The target, a Knr4/Smi1-like domain-containing protein: MEDLIGTQEPQQRITDPAAAVHALERAIPGLVEHRRPEPAPVNWRLLEEGLGTRLPTDYKLLAALYPTFTLGDFLVVGLPAPGAEHRRLHGIRDDLEIVQDWWEADMSIGLRPHPAPGGLLPWAQSNQGDLFLWTTTTAEPDDWPVTVASRNGGWWNYLGGAVQFVAELIDGTLQPWELPPVRPEVIAHRH

The starting binder, a nanobody numbered sequentially rather than by an antibody scheme: EVQLVESGGGVVQPGRSLRLSCAASGFTFEYEYMHWVRQAPGKGLEWIGWINSDGAIFYNPSLKSLVTISRDDSTNTLYLQMNSLRAEDTAIYYCARGRIGRGIPTLDYWGKGTLVTVSS

Here is the predicted structure of the unmutated complex.
């Protein structure tokens, strides 16, 4: 039995992308050392046309400021880089194939991969096979909740944005159902 | 066609270091997650670690202090550096391609392996 474990709400959803990034930077003191000197000119048209959807503005701001990074030898937040957008798109499509396989095997609690209506769209992964996704519930990406698909077959939702999710995972304000504690050690990956 | 060719194995004394290489061809190496796996004589497969397309690296916790994985996307080569080798590190070492799903790696292509023998 694959299970929806539950849904968590933040005390207040952060809607300003800059405020969400600041919350993340407060939660991870070493993160700012990896901030780009100038915002990266990511080709969002290429990515969004390739995915058939716009993406949340907190995620886009994060990608402009930081390269892909790993937290606590566990969580990889995949962010596109200028000139490497196809690599990011390929990675997302590979993760969507994993979600498709889960759906075909009746292991996704009835959720389909994006681009199906309300489908799952991955944005991060762990070193243990957990996936961190958006549920694309509306035409407005800034309203999408986060969904966690744990390595043990559990599913849960967080009714805030992805950047706030990571901040609250690290600072302990959310319950990390079926996830290990995540330390705030950051390693940034330039390539 | 996809090929993964390991090299660098051989006989080495305990306490020494050894660097293995895996030459990749037939696919866009920089897009793919790469793994090192080993199999000691008469034992099952033991996962060593993986490196993703962005350079994030994850190791088997029991081996983390002894190994380093790296990749060079310009030469399509995956590396495994092993230090302070012990007799129990004697194994065939394989490189493999694939992504992790639900904690189980889906490794679709494997090399033939390179034998490392740690013997005094």
């Amino acid at each position: 039995m694959e299970d929806l474990i539950g849904t968590q709400e933040p005390q207040q959803r952060i809607t300003d992308p800059a405020a969400a990034v600041h919350a993340l930077e407060r939660a991870i003191p070493g993160l700012v050392e990896h901030r780009r000197p100038e915002p990266a000119p990511v080709n969002w048209r290429l990515l969004e046309e390739g995915l058939g959807t716009r993406l949340p503005t907190d995620y886009k701001l994060l990608a402009a400021l930081y390269p892909t990074f790993t937290l606590g030898d566990f969580l990889v937040v995949g962010l596109p880089a200028p000139g490497a957008e196809h690599r990011r798109l390929h990675g997302i499509r590979d993760d969507l194939e994993i979600v498709q396989d889960w759906w075909e095997a009746d292991m996704s609690i009835g959720l389909r991969p994006h681009p199906a209506p309300g489908g799952l769209l991955p944005w991060a992964q762990s070193n243990q096979g957990d996936l961190f996704l958006w549920t694309t519930t509306t035409a407005e990406p800034d309203d999408w909740p986060v969904t966690v698909a744990s390595r043990n077959g559990g599913w849960w939702n967080y009714l805030g944005g992805a950047v706030q999710f990571v901040a609250e995972l690290i600072d302990g304000t959310l319950q990390p159902w079926e996830l290990p504690p995540v330390r705030p050690e950051v390693i940034a990956h330039r390539h | 066609e996809v090929q993964l060719v390991e090299s660098g194995g051989g006989v080495v004394q305990p306490g020494r270091s050894l660097r293995l290489s895996c030459a990749a061809s037939g696919f866009t190496f920089e897009y793919e997650y790469m793994h090192w796996v080993r199999q000691a004589p008469g034992k099952g497969l033991e996962w060593i670690g993986w490196i993703n397309s962005d350079g994030a690296i994850f190791y088997n916790p029991s081996l983390k202090s002894l190994v380093t994985i790296s990749r060079d996307d310009s030469t399509n080569t995956l590396y495994l550096q092993m230090n302070s080798l012990r007799a129990e590190d004697t194994a065939i070492y394989y490189c493999a391609r694939g992504r992790i799903g639900r904690g189980i790696p889906t490794l679709d292509y494997w090399g033939k392996g390179t034998l490392v023998t740690v013997s005094s």

The site spans a helical stretch of the target carrying R87, R88, H90, D94 and D95, and a surface of strands and loops around V76, Q125 and N127. All three of the binder's CDR loops reach it. Every structure and outcome here is computed by a prediction model, and none is measured. Each mutant is built on the current lead, the best design so far, and compared with it.

## Mutant 1: A56P/G101V

Binder A56 in CDR2 rests on target V76 and H189, while G101 in CDR3 grazes target I98. What do proline and valine do here?

Prediction: The pair is predicted to stabilize the complex, and this becomes the current lead. P56 adds target T68, and V101 packs against target I98. Covering that hydrophobic side chain probably helps, though neither replacement is tested alone.

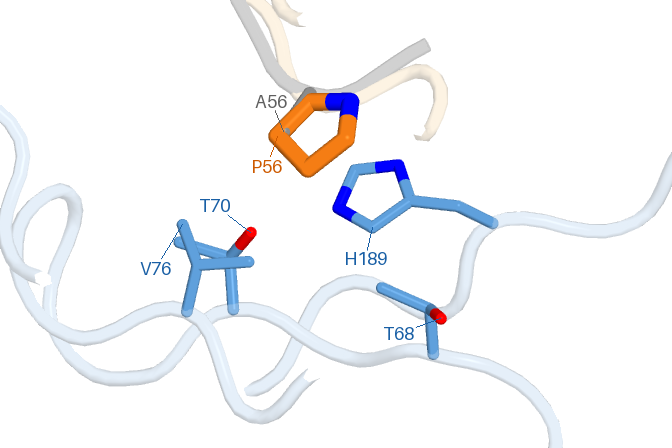
A56P near target T68, V76 and H189, with the old side chain gray, the new one orange and target residues blue. Throughout, dashed lines are the polar contacts of just the one model drawn; the discussion ignores those that don't recur across predictions.

## Mutant 2: W50R/R102Y

Binder W50 in CDR2 lies against target N127. R102 in CDR3 forms a salt bridge with target E2, touches target W102 and R151, and hydrogen-bonds to the target's M107 backbone. Can arginine and tyrosine take over?

Prediction: The mutant underperforms badly in silico. The model cannot place it reliably, so there are no contacts to interpret.

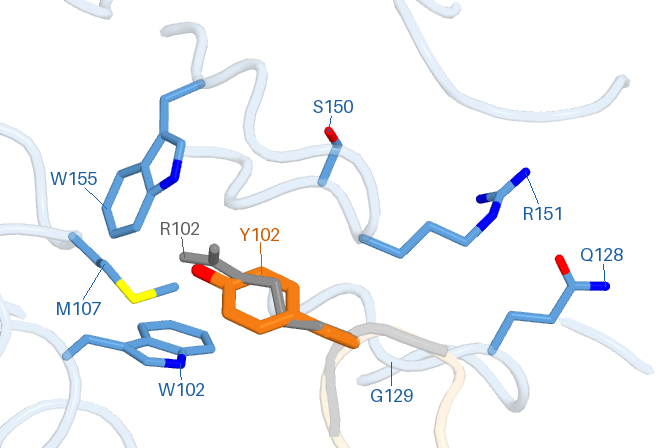
R102Y near target W102, M107 and R151.

## Mutant 3: Y33W/I100L

Binder Y33 in CDR1 hydrogen-bonds to target Q125, and I100 in CDR3 leans on target Q128. How do related side chains fare?

Prediction: Predicted binding is far weaker. W33 still touches target Q125 but lacks the hydrogen bond, and L100 slips off target Q128. Binder V101 also leaves target I98, suggesting a disturbed CDR3.

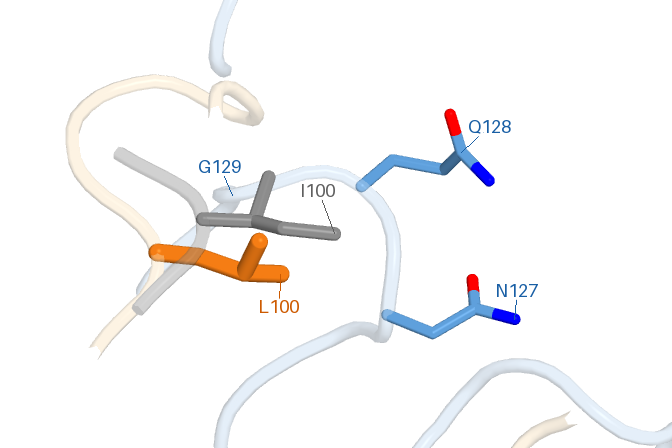
I100L near target N127, Q128 and G129.

## Mutant 4: F58L/R102K

Binder F58 in CDR2 covers target T70, D73, F74, V76 and N127, while binder R102 pairs with target E2. What if both shrink but keep their chemical character?

Prediction: The result is far inferior by the score, with no dependable binding arrangement. Hydrophobicity and charge may be insufficient without the flat ring or arginine's forked tip.

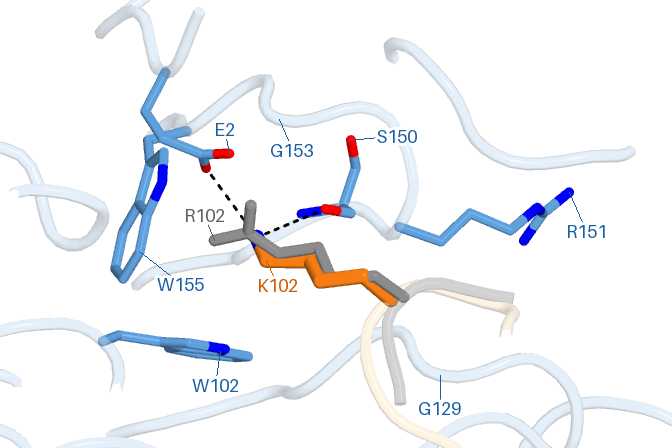
R102K near target E2, W102 and R151.

## Mutant 5: Y31L/I100L

Binder Y31 in CDR1 lies across target H86, R87 and H90, and binder I100 meets target Q128. Does leucine suit these positions?

Prediction: The pair is predicted to weaken binding greatly. L31 loses target H86, while L100 keeps its partner. Elsewhere, binder R102 loses its backbone hydrogen bond and binder E32 approaches target D94, a likely repulsion.

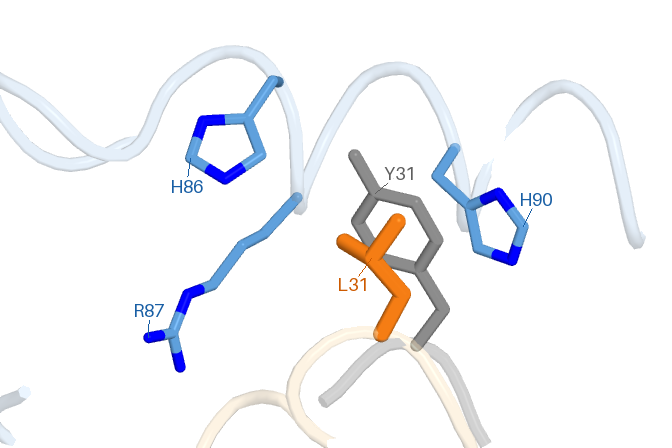
Y31L near target H86, R87 and H90.

## Mutant 6: S53R/I100V

Binder S53 in CDR2 only brushes target R87, and binder I100 sits on target Q128. What comes of lengthening one and shortening the other?

Prediction: Predicted binding is essentially unchanged, and the current lead stays. R53 forms a salt bridge with target D94, and V100 holds target Q128. Binder E30, however, loses its bonds to target H86 and R87, which may cancel the gain.

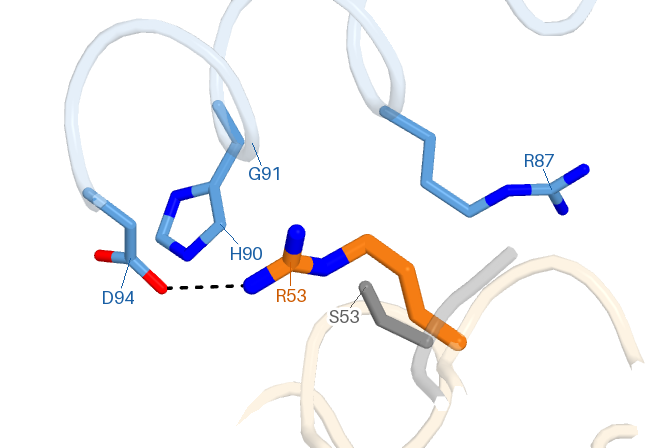
S53R near target R87, G91 and D94.

## Mutant 7: W50Y/P56S

Binder W50 contacts target N127, and binder P56 contacts target T68, V76 and H189. How do hydroxyl-bearing residues compare?

Prediction: This mutant underperforms in silico. Y50 retains target N127, while S56 loses target T68 and hydrogen-bonds to target H189. That bond may not repay the loss of nonpolar surface.

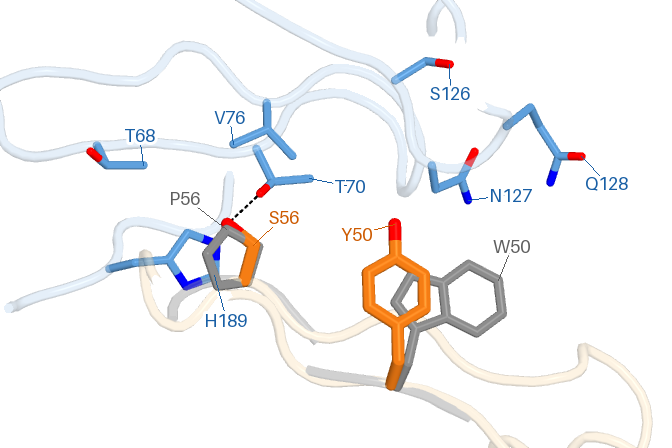
W50Y/P56S near target T68, V76, N127 and H189.

## Mutant 8: N52M/S53Q

In the binder's CDR2, N52 and S53 scarcely reach target Q125 and R87, respectively. What happens with longer side chains?

Prediction: Predicted binding is stronger, and both replacements join the current lead. M52 settles against target V76 and Q125, and Q53 hydrogen-bonds to the target's R87 backbone. Flexible, nonpolar methionine plausibly fills space that asparagine leaves open, although the credit cannot be divided.

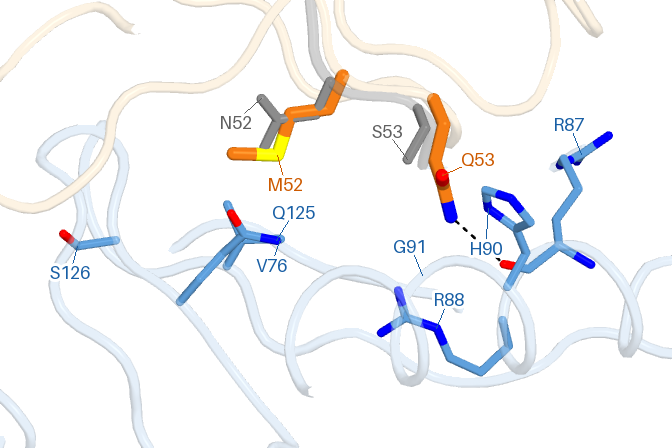
N52M/S53Q near target V76, R87 and Q125.

## Mutant 9: M52Y/R102L

Binder M52 touches target V76 and Q125, while binder R102 engages target E2, W102, M107 and R151. Can tyrosine and leucine fill these roles?

Prediction: They are predicted to destabilize the complex severely. Y52 loses target V76, perhaps because a rigid ring fits poorly there. L102 keeps some packing but cannot supply arginine's salt bridge or side-chain hydrogen bond.

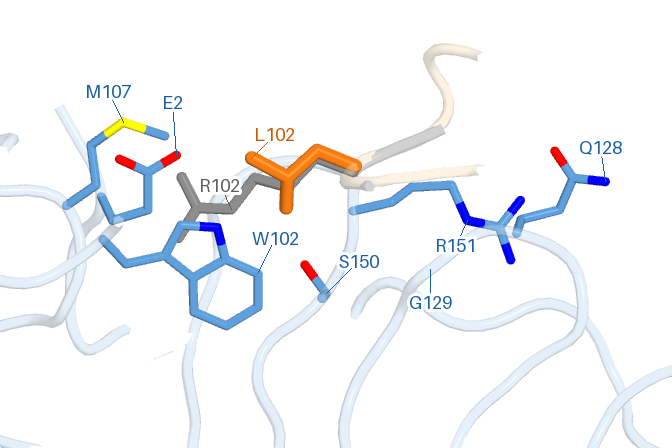
R102L near target E2, W102, M107 and R151.

## Mutant 10: Q53A/D54E

Binder Q53 hydrogen-bonds to the target's R87 backbone, and its neighbor D54 to target T68. What follows from trimming the first and extending the second?

Prediction: The mutant is superior by the score and becomes the current lead. Both hydrogen bonds go, but E54 lies along target R87 and R88, forming a salt bridge with the latter. The binder's framework D73 also pairs with target R87. Glutamate's extra reach may suit this basic patch.

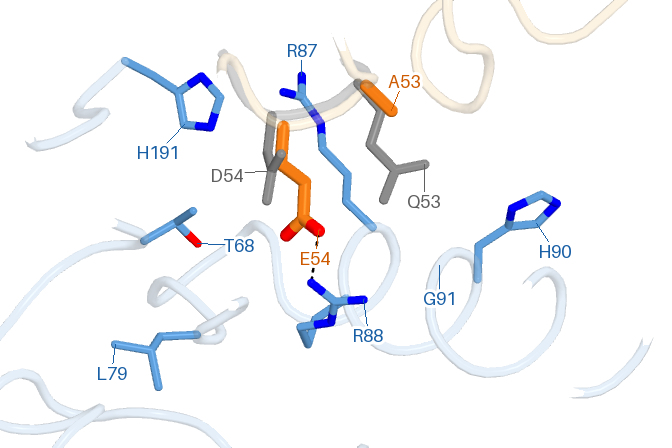
Q53A/D54E near target T68, R87 and R88.

## Mutant 11: M52N/R102G

Binder M52 rests on target V76 and Q125, and binder R102 links target E2, W102, M107 and R151. What if asparagine returns and the arginine side chain goes?

Prediction: Predicted binding is much weaker. N52 and G102 only skim the target, so lost packing and the missing salt bridge are likely causes.

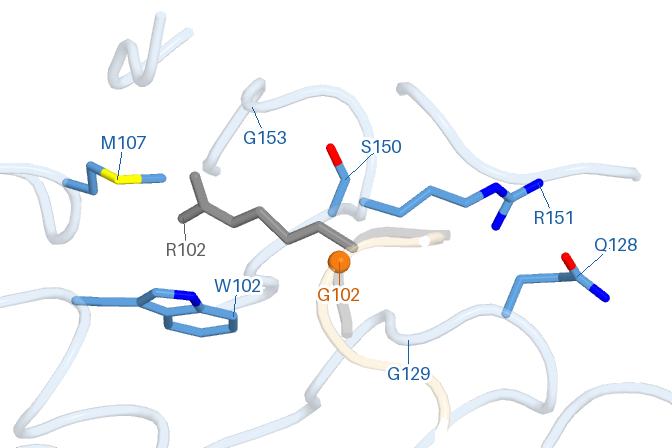
R102G near target W102, M107 and R151.

## Mutant 12: Y31L/P56N

Binder Y31 spans target H86, R87 and H90, and binder P56 meets target V76 and H189. How do leucine and asparagine perform?

Prediction: By the score, they are far inferior. N56 gains hydrogen bonds to target T70 and H189, while L31 loses target H86. The new bonds may not offset the lost ring or the cost of stripping water from an amide.

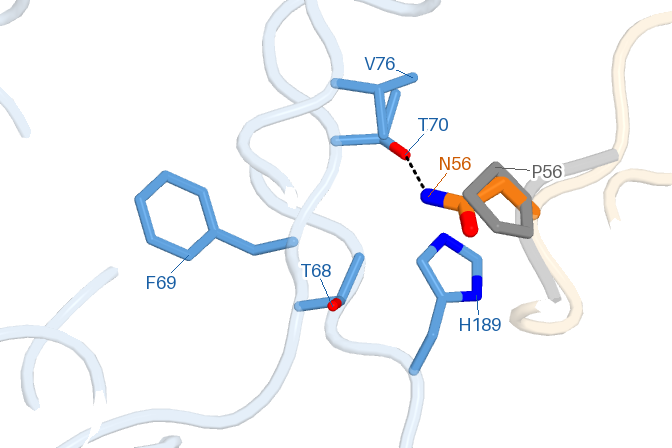
P56N near target T70, V76 and H189.

## Mutant 13: W50Q/P56H

Binder W50 covers target N127, with binder P56 against target V76 and H189. What does a more polar CDR2 bring?

Prediction: It underperforms by a wide margin in silico. H56 adds target T68 and F69 and a hydrogen bond to target T70, but Q50 hardly reaches target N127. Losing tryptophan's broad face, burying a polar ring, or both could be responsible.

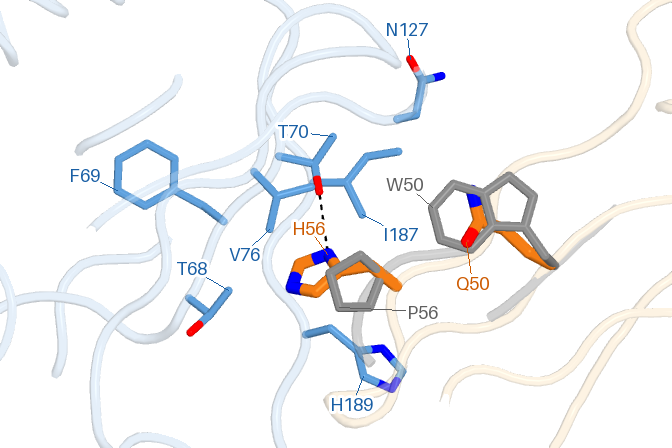
W50Q/P56H near target F69, T70, V76 and N127.

## Mutant 14: Y31L/R99L

Binder Y31 lies on target H86, R87 and H90. R99 in CDR3 makes a salt bridge with target D95 and a hydrogen bond to target Q125. Can leucine stand in for both?

Prediction: The pair is predicted to weaken binding. L31 keeps tyrosine's partners this time, while L99 trades both polar interactions for contact with target D94. A hydrocarbon probably suits this acidic patch poorly.

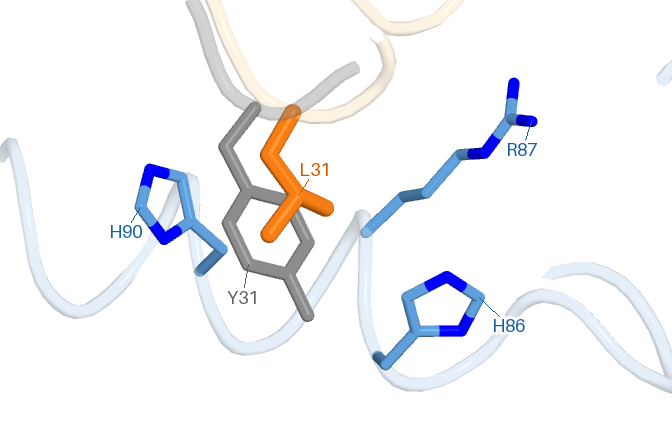
Y31L near target H86, R87 and H90.

## Mutant 15: F58H/R99N

Binder F58 sits among target T70, D73, V76 and N127, and binder R99 bonds with target D95 and Q125. What do smaller polar residues do?

Prediction: Predicted binding is far weaker, and no trustworthy placement emerges. Removing hydrophobic packing and a salt bridge together may be too much, but no contacts can confirm it.

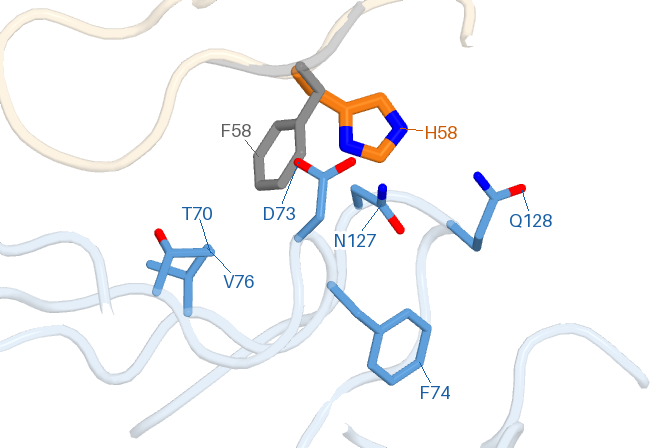
F58H laid onto the earlier design's pose, near target T70, D73, V76 and N127.

## Mutant 16: P56A/I57T

Binder P56 touches target V76 and H189, while its neighbor I57 grazes target D73. What is the effect of restoring alanine and introducing threonine?

Prediction: The mutant is about level by the score, so the current lead stays. Both positions keep their contacts. Proline thus seems dispensable, hinting that G101V matters more in the first mutant.

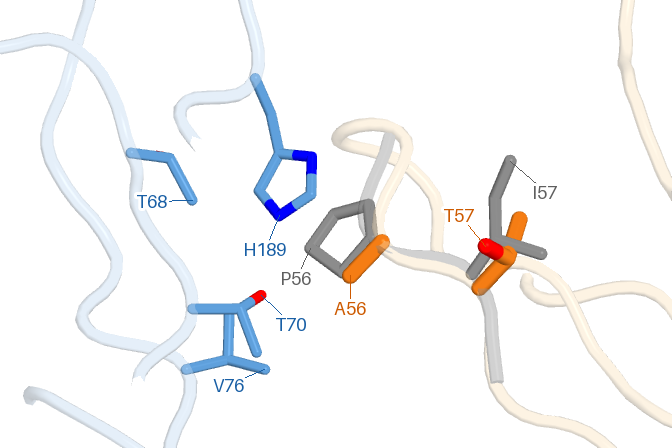
P56A/I57T near target T68, V76 and H189.

## What this target wants

The best design overall is mutant 10, carrying N52M/S53A/D54E/A56P/G101V. It far outperforms the starting binder in silico, and its interface is predicted with confidence.

Its sequence: EVQLVESGGGVVQPGRSLRLSCAASGFTFEYEYMHWVRQAPGKGLEWIGWIMAEGPIFYNPSLKSLVTISRDDSTNTLYLQMNSLRAEDTAIYYCARGRIVRGIPTLDYWGKGTLVTVSS

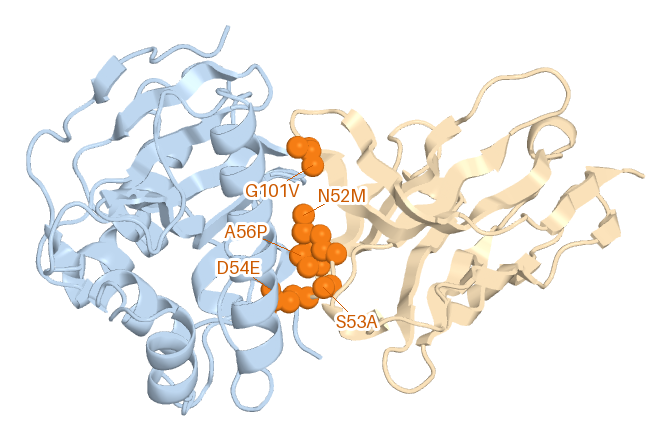
The whole final complex, with the target pale blue, the binder pale orange and side chains that differ from the start as orange spheres.

Because replacements come in pairs, lessons about single positions are inferences. The predictions favor matched charges: binder E30, E54 and D73 facing target R87 and R88, binder K64 facing target D73, and binder R99 and R102 facing target D95 and E2. Every mutant that replaces binder R102 falls far behind, even the one with lysine.

They also favor keeping the binder's aromatics: Y31 on the target helix, Y33 at target Q125, W50 on target N127 and F58 beside target V76. Around these, the preferred binder residues are a flexible, nonpolar methionine at 52, proline or alanine at 56, and beta-branched side chains at 100 and 101, against target Q128 and I98. Binder position 53 appears tolerant.

The predictions argue against shrinking those aromatics, removing the CDR3 arginines, or placing leucine at binder position 100 or a polar residue at 56. Serine, asparagine and histidine each add hydrogen bonding there, yet all belong to mutants with weaker predicted binding, so a new contact should be weighed against everything the mutant gives up.